The target is a bacterial ferredoxin: MARIIQNYEECIGCGTCAALCPKFWEMVEGEAKARPIGGKKDEETGEYELEVEESEIGCNQEAADACPVQIIQIR

The starting binder is a nanobody, numbered sequentially along its chain: QVQLQESGGGLVQAGGSLRLSCAASRSIDDIFQMNWYRQPPGMQRELVATILSSGRIYYADSVKGRFTISRDRARNTVYLQMNSLKPEDTGVYYCNALVVDYERRRAYHYWGQGTQVTVSS

The predicted pose of the binder on its target:
């Protein structure tokens, strides 16, 4: 299993992750930010976490690489 | 503020080629990424190709192996070489620049007016 971790509070709303990887990323109406679809938000840190199979990382690597503020991690 | 001007669209037979150009009004070294989108008739705009300031490139699956994005930094121009065109490639092609203001933590998208590509069977 791989963990996709996003520092949501630092997202600047560029939309790149959702454009490159619409299967896993969506834009949040009203906040001008992206989040991983089906991710769980840690209310204390404000980060989103999503677990995926190693074979399902796919476009998440491209999304992480292309993030202008580098707030998407894959562990 | 970035102004973008596309050119190179037109009517072409299936199997043919076109090269789109997008001239930017400022240095593309200062632009985080340059994108090509397209809007097929009656459909939503979709990402076709991306080139980051780092030079890293991404393509939509539907165009891999047929389309090539490239840039000429000296001319502040980005190109989309479209080979082996299919009727499904018909649409309005838009150039897009993503500029990031790191100090204000804002992202800005700038769009060209689009250029029509029509692929006849």
């Amino acid at each position: 299993m791989a963990r996709i971790i996003q520092n949501y509070e630092e997202c600047i709303g560029c939309g790149t992750c959702a454009a490159l990887c619409p299967k896993f990323w969506e834009m949040v109406e009203g906040e001008a930010k992206a989040r991983p679809i089906g991710g769980k938000k840690d209310e204390e840190t404000g980060e989103y976490e999503l677990e995926v199979e190693e074979s399902e990382i796919g476009c998440n690597q491209e999304a992480a690489d292309a993030c202008p503020v580098q707030i998407i991690q894959i562990r | 503020q970035v102004q973008l001007q596309e050119s190179g669209g037109g009517l072409v037979q299936a199997g043919g080629s076109l090269r789109l150009s997008c001239a930017a009004s400022r240095s593309i070294d200062d632009i985080f990424q340059m994108n090509w989108y397209r809007q097929p008739p009656g459909m939503q705009r979709e990402l076709v190709a991306t080139i980051l300031s780092s030079g890293r490139i991404y393509y939509a699956d539907s165009v891999k192996g047929r389309f090539t994005i490239s840039r000429d930094r000296a001319r502040n121009t980005v190109y989309l070489q479209m080979n082996s065109l299919k009727p499904e490639d018909t649409g309005v092609y838009y150039c897009n620049a993503l500029v990031v203001d790191y100090e204000r933590r804002r992202a800005y998208h700038y769009w060209g007016q689009g250029t029509q590509v029509t692929v006849s069977s």

All structures and binding outcomes here are computational predictions, and none has been measured.

What happens when the binder takes F to P at position 32 in CDR1 and V to A at position 100 in CDR3? Result: computed binding goes down sharply. F32 had rested against target A66 and P68, and V100 against P68, but the variant cannot be placed reliably. Either lost nonpolar cover or proline's backbone constraint could be responsible.

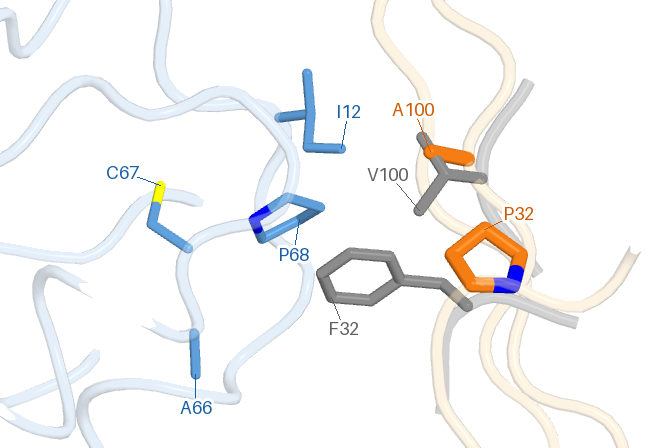
F to P at position 32 and V to A at position 100 near target A66 and P68, with old side chains gray, new ones orange and target residues blue. The close-ups each come from a single predicted structure, whose polar contacts are dashed; the text goes by what most predictions agree on, which may be fewer bonds.

How does CDR2 respond to T to L at position 50 and Y to W at position 58? Result: computed binding holds about level. L50 only grazes target T16 and L20, much as T50 grazed L20. W58 covers target L20 and E62 as tyrosine did, so the extra bulk seems to add little. The starting design stays.

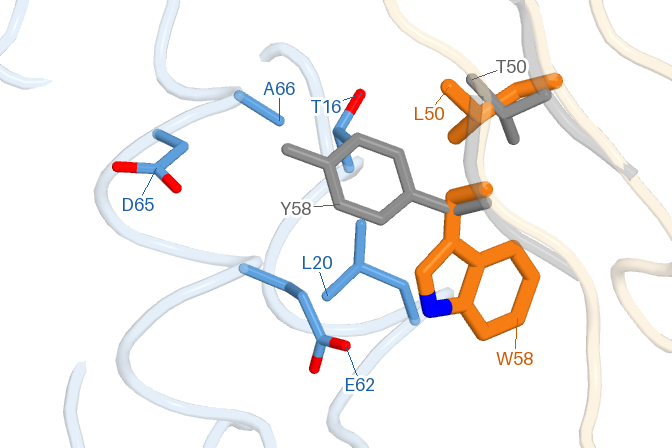
Y to W at position 58 and T to L at position 50, with target T16, L20 and E62.

What about R to Q at position 56, also in CDR2? Result: there is little change in computed binding. The salt bridge to target D65 fades to a light touch, while binder Y58 gains contact with target A66. The charge pair appears dispensable, though the mutation is not kept.

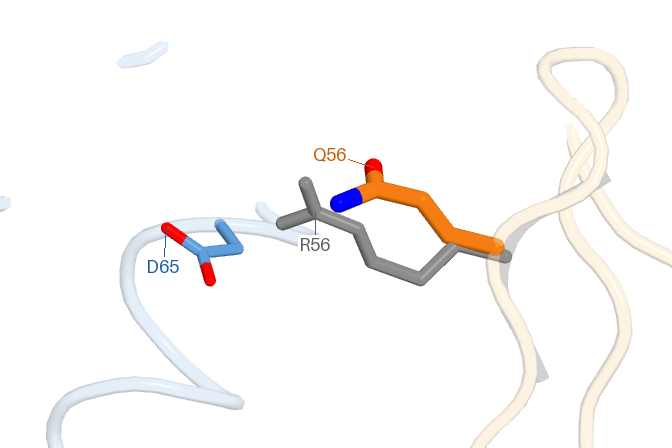
R to Q at position 56, beside target D65.

What does R to W at position 105 do in CDR3? Result: computed binding goes up, making this the best design so far. Tryptophan gives up the salt bridge to target E10 but keeps the hydrogen bond to its backbone. It lies against target E10, I12 and V69, where arginine's packing reached only I12. A broad ring probably suits this largely nonpolar patch better than a charge.

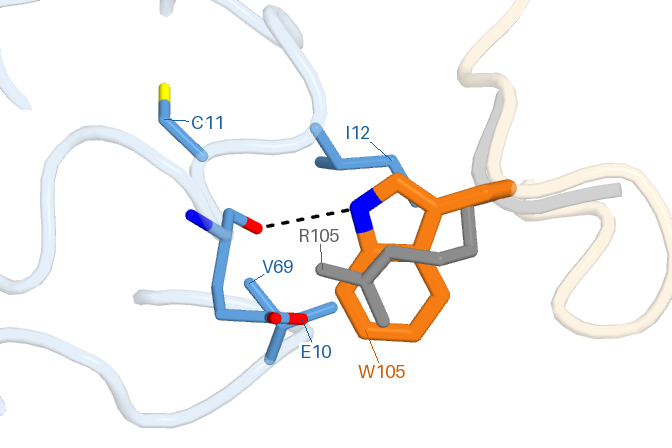
R to W at position 105, with target E10, I12 and V69.

With W105 in place, how do Y to N at position 102 and A to P at position 107 fare in CDR3? Result: computed binding falls steeply. N102 loses tyrosine's hydrogen bond to the target P68 backbone and its contact with V69. P107 touches target I12 as well as C14, but binder W105 loses its hold on E10 and I12. Either mutation may have disturbed the loop.

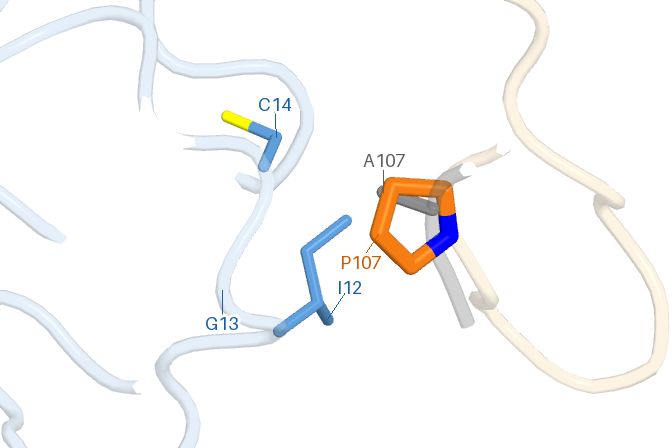
A to P at position 107, with target I12, G13 and C14.

What follows from H to M at position 109 in CDR3? Result: a large drop in computed binding. Histidine makes a hydrogen bond to the backbone of target C14, whereas methionine merely brushes that residue. Its side chain cannot donate such a bond, which likely explains the loss.

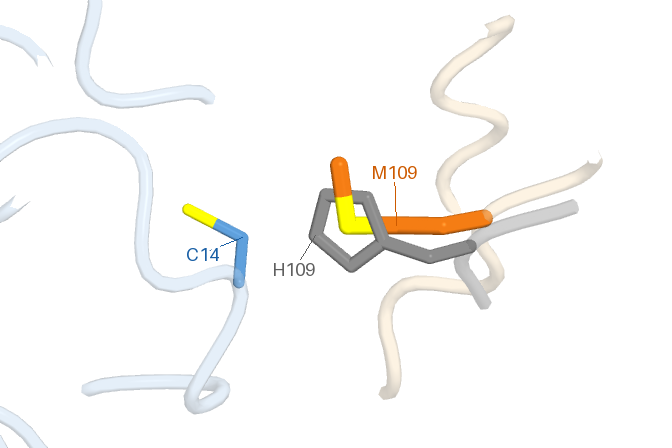
H to M at position 109, beside target C14.

Suppose the binder takes F to Y at position 32 and R to N at position 56? Result: computed binding goes up, and both mutations are carried forward. Y32 keeps a ring against target P68 and adds a hydrogen bond to the A66 backbone. N56 drops the salt bridge to target D65 and finds no steady partner. Tyrosine's hydroxyl is a plausible source of the gain, but its effect is not isolated.

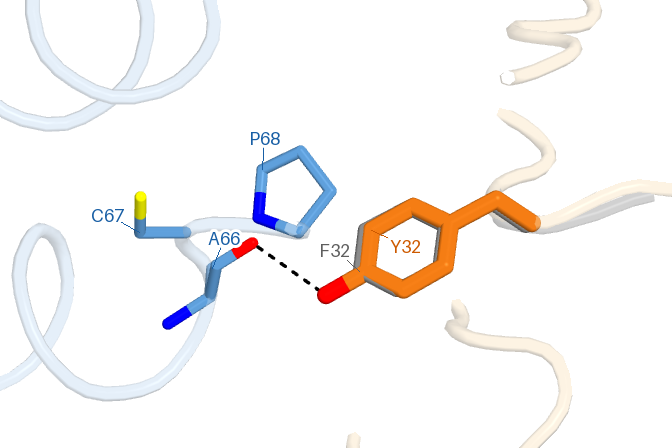
F to Y at position 32, with target A66, C67 and P68.

How do N to R at position 56 and V to I at position 100 compare? Result: computed binding stays much the same, and neither is kept. The restored arginine only skims target D65, and I100 meets target P68 as valine did. A slightly larger branched side chain appears to be tolerated there.

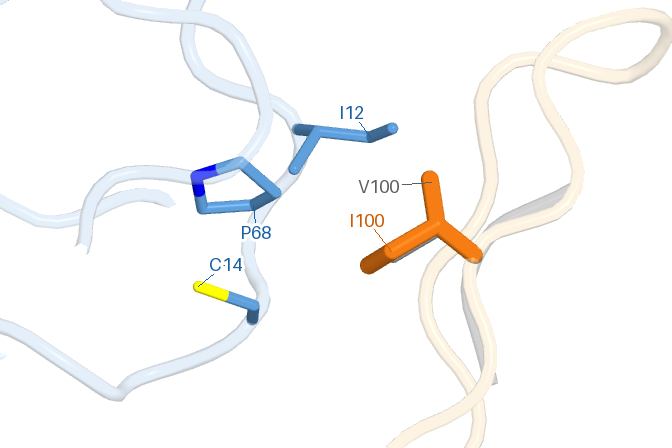
V to I at position 100, with target I12, C14 and P68.

What comes of Y to V at position 58 with Y to L at position 102? Result: down goes computed binding, by a wide margin. Y58 had spanned target L20, E62 and A66, but valine reaches only L20. L102 loses the bond to the target P68 backbone and hardly meets V69. Both sites lose a ring and its contacts, so the cost cannot be assigned to just one.

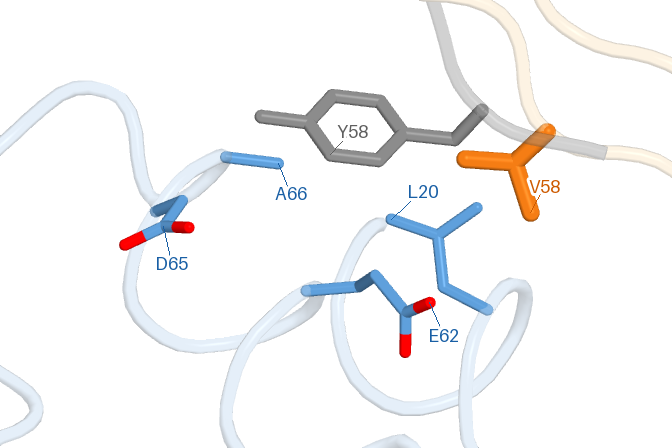
Y to V at position 58, with target L20, E62, D65 and A66.

What is the effect of L to I at position 98 in CDR3? Result: computed binding goes down. Leucine sits against target C14, while isoleucine makes only glancing contact with C14 and T16. The two are equal in size, so branching closer to the backbone probably spoils the fit.

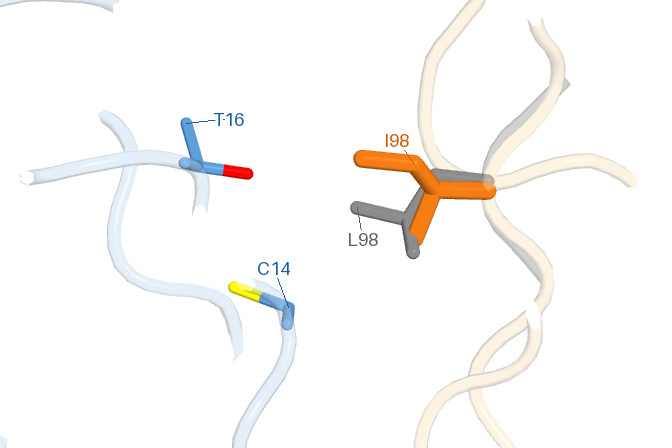
L to I at position 98, with target C14 and T16.

And L to E at position 98? Result: computed binding goes down heavily. Glutamate keeps the contact with target C14 and adds a hydrogen bond to T16, though binder Y58 loses contact with target A66. The likely cost is burying a negative charge against an acidic target, which a new hydrogen bond need not repay.

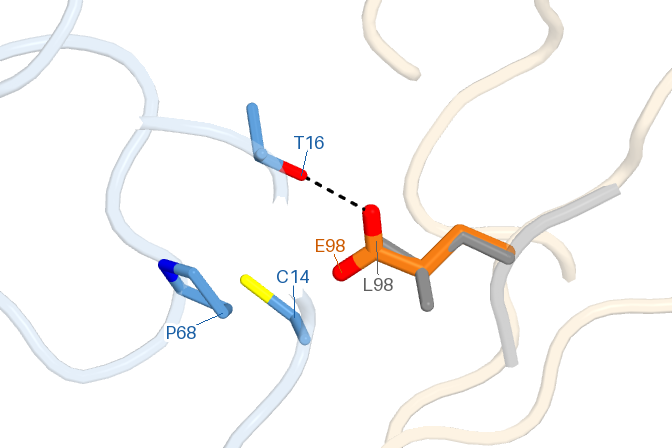
L to E at position 98, with target C14, T16 and P68.

What does L to V at position 52 do in CDR2? Result: the variant shows lower computed binding. Leucine rests on target A66, while valine makes no lasting contact, presumably because it is too short to reach.

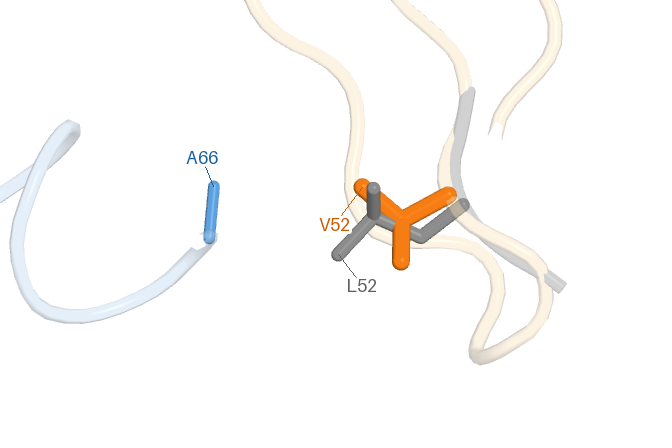
L to V at position 52, beside target A66.

How does Y to D at position 58 fare? Result: computed binding plunges. The ring that covered target L20, E62 and A66 is gone, and no dependable binding arrangement emerges. Aspartate would offer little nonpolar surface and put a negative charge near target E62 and D65, both plausible penalties.

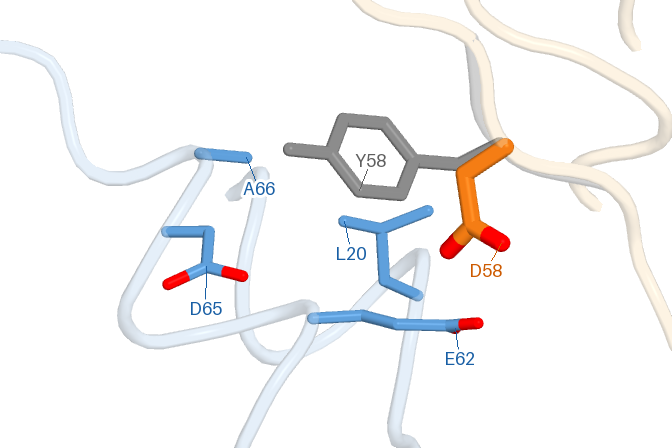
Y to D at position 58, laid onto the earlier design's pose, with target L20, E62, D65 and A66.

What if Q to D at position 33 in CDR1 accompanies W to T at position 105? Result: computed binding goes down. D33 loses glutamine's hydrogen bond to target T16. T105 retains only a faint touch on target I12, giving up E10 and V69. This fits the earlier value of tryptophan, although the added charge may also contribute.

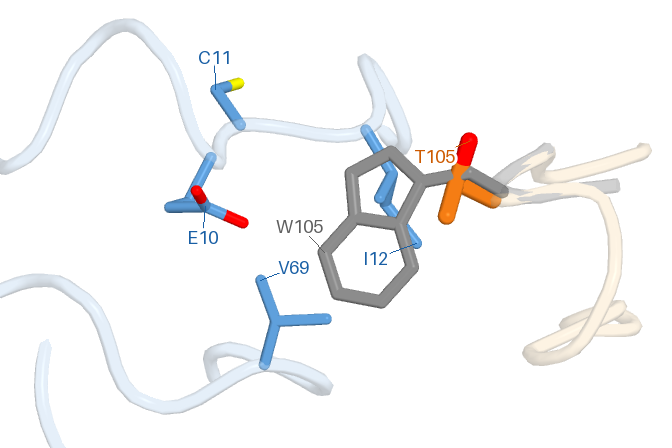
W to T at position 105, with target E10, I12 and V69.

Where do Y to N at position 58 and V to Y at position 100 lead? Result: to far lower computed binding. The variant's position on the target is uncertain, so new contacts cannot be read. Asparagine may leave target L20 and A66 uncovered, while tyrosine may crowd the space valine filled beside target P68.

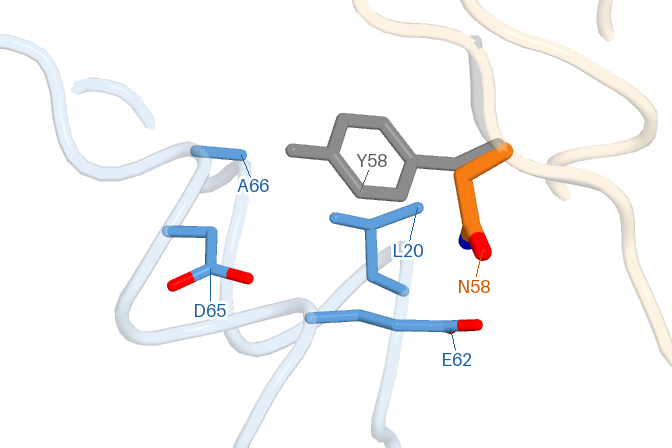
Y to N at position 58, laid onto the earlier design's pose, with target L20, E62 and A66.

What about L to F at position 98 and R to K at position 106, both in CDR3? Result: computed binding drops a long way, and the complex has no trustworthy arrangement. R106 had only grazed target I12, whereas L98 sat against target C14. Crowding by phenylalanine is therefore the likelier cause, though it is not tested alone.

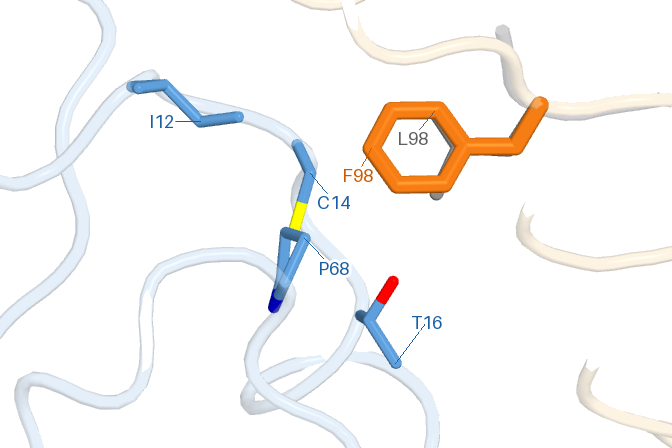
L to F at position 98, with target I12, C14, T16 and P68.

How does the binder respond to Q to A at position 33 and Y to F at position 58? Result: computed binding goes up, and the variant becomes the best design so far. A33 gives up the hydrogen bond to target T16, so that bond appears unnecessary. F58 keeps target L20, E62 and A66 and adds D65. The ring may settle more closely without its hydroxyl, but either mutation could supply the gain.

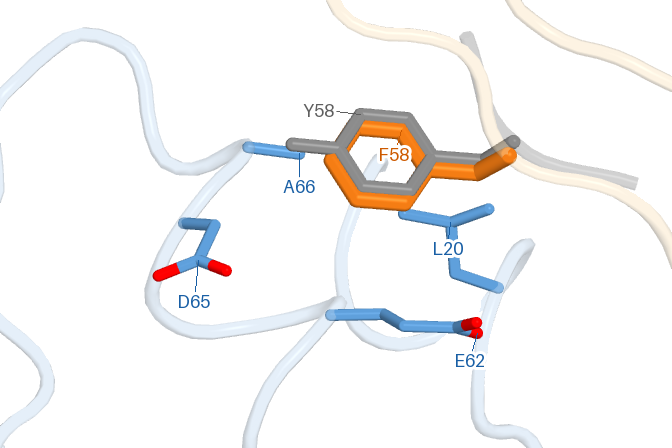
Y to F at position 58, with target L20, E62, D65 and A66.

What happens with T to E at position 50 and H to A at position 109? Result: computed binding goes down sharply, with no reliable placement on the target. Alanine cannot make histidine's side-chain bond to the target C14 backbone, and glutamate brings a charge to where threonine grazed nonpolar target L20. Either could be costly.

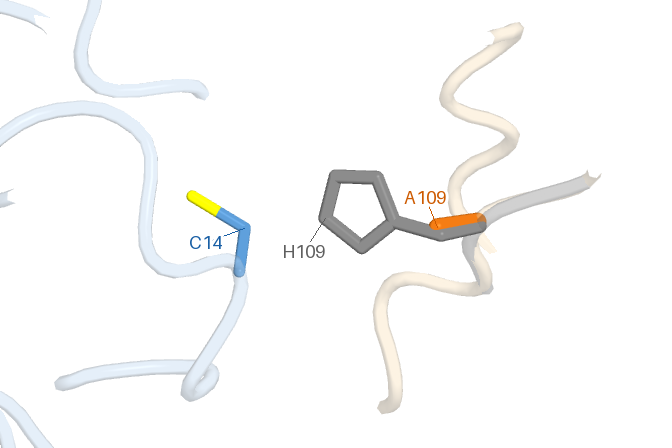
H to A at position 109, laid onto the earlier design's pose, beside target C14.

And F to Y at position 58 with V to A at position 100? Result: a steep fall in computed binding. Y58 lacks the contact with target D65, and A100 only brushes target I12 and P68. The binder shifts, and its framework K64 loses a salt bridge to target E62. Since tyrosine served at position 58 in earlier designs, the shrunken side chain at 100 is the stronger suspect.

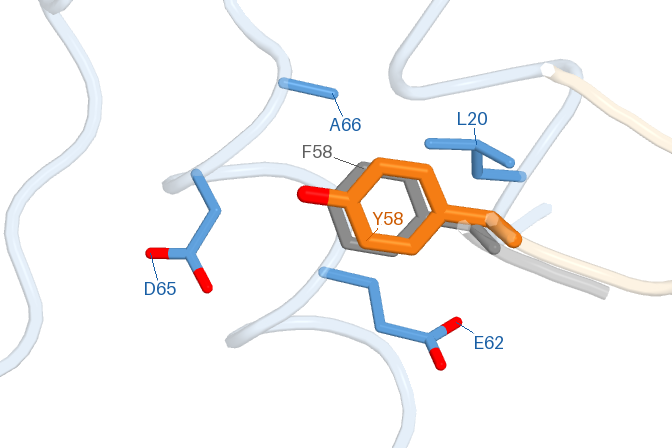
F to Y at position 58, with target L20, E62, D65 and A66.

The best design overall carries F to Y at position 32, Q to A at position 33, R to N at position 56, Y to F at position 58 and R to W at position 105. Its computed binding is far above that of the start, and its interface is predicted with confidence: QVQLQESGGGLVQAGGSLRLSCAASRSIDDIYAMNWYRQPPGMQRELVATILSSGNIFYADSVKGRFTISRDRARNTVYLQMNSLKPEDTGVYYCNALVVDYERWRAYHYWGQGTQVTVSS

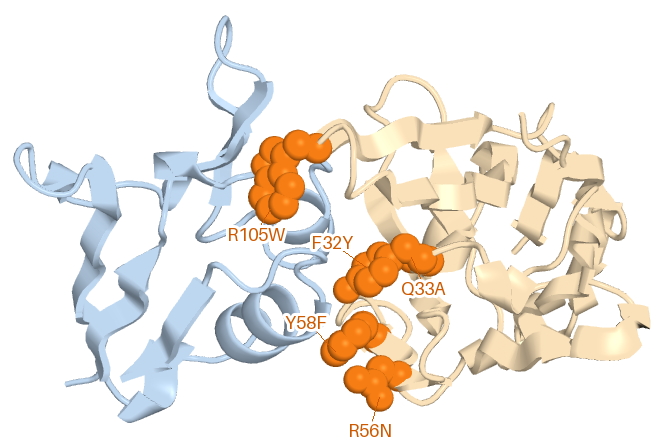
The whole final complex, with the target pale blue, the binder pale orange and side chains that differ from the start as orange spheres.

The predictions favor a binder that combines close nonpolar contact with hydrogen bonds to the target's backbone. Over the target's loops, they favor a broad ring such as W105 across E10, I12 and V69, leucine at 98 against C14, and valine or isoleucine at 100 against P68. Binder Y32, Y102, W105 and H109 bond to the backbone of target A66, P68, E10 and C14, respectively.

On the target's helices, the predictions favor an aromatic residue at binder position 58, phenylalanine in the best design, and leucine's reach from 52 to target A66. Framework Y37 and L47 cover the patch at target A19 and L20, and K64 pairs with target E62, though these binder residues are never varied.

The salt bridges to target E10 and D65 and the hydrogen bond to T16 appear expendable. The predictions disfavor acidic residues at binder positions 58 and 98, a changed shape at 98, shortening 52 and replacing H109. Less certainly, because other mutations accompany them, they also argue against shrinking positions 100, 102 and 105.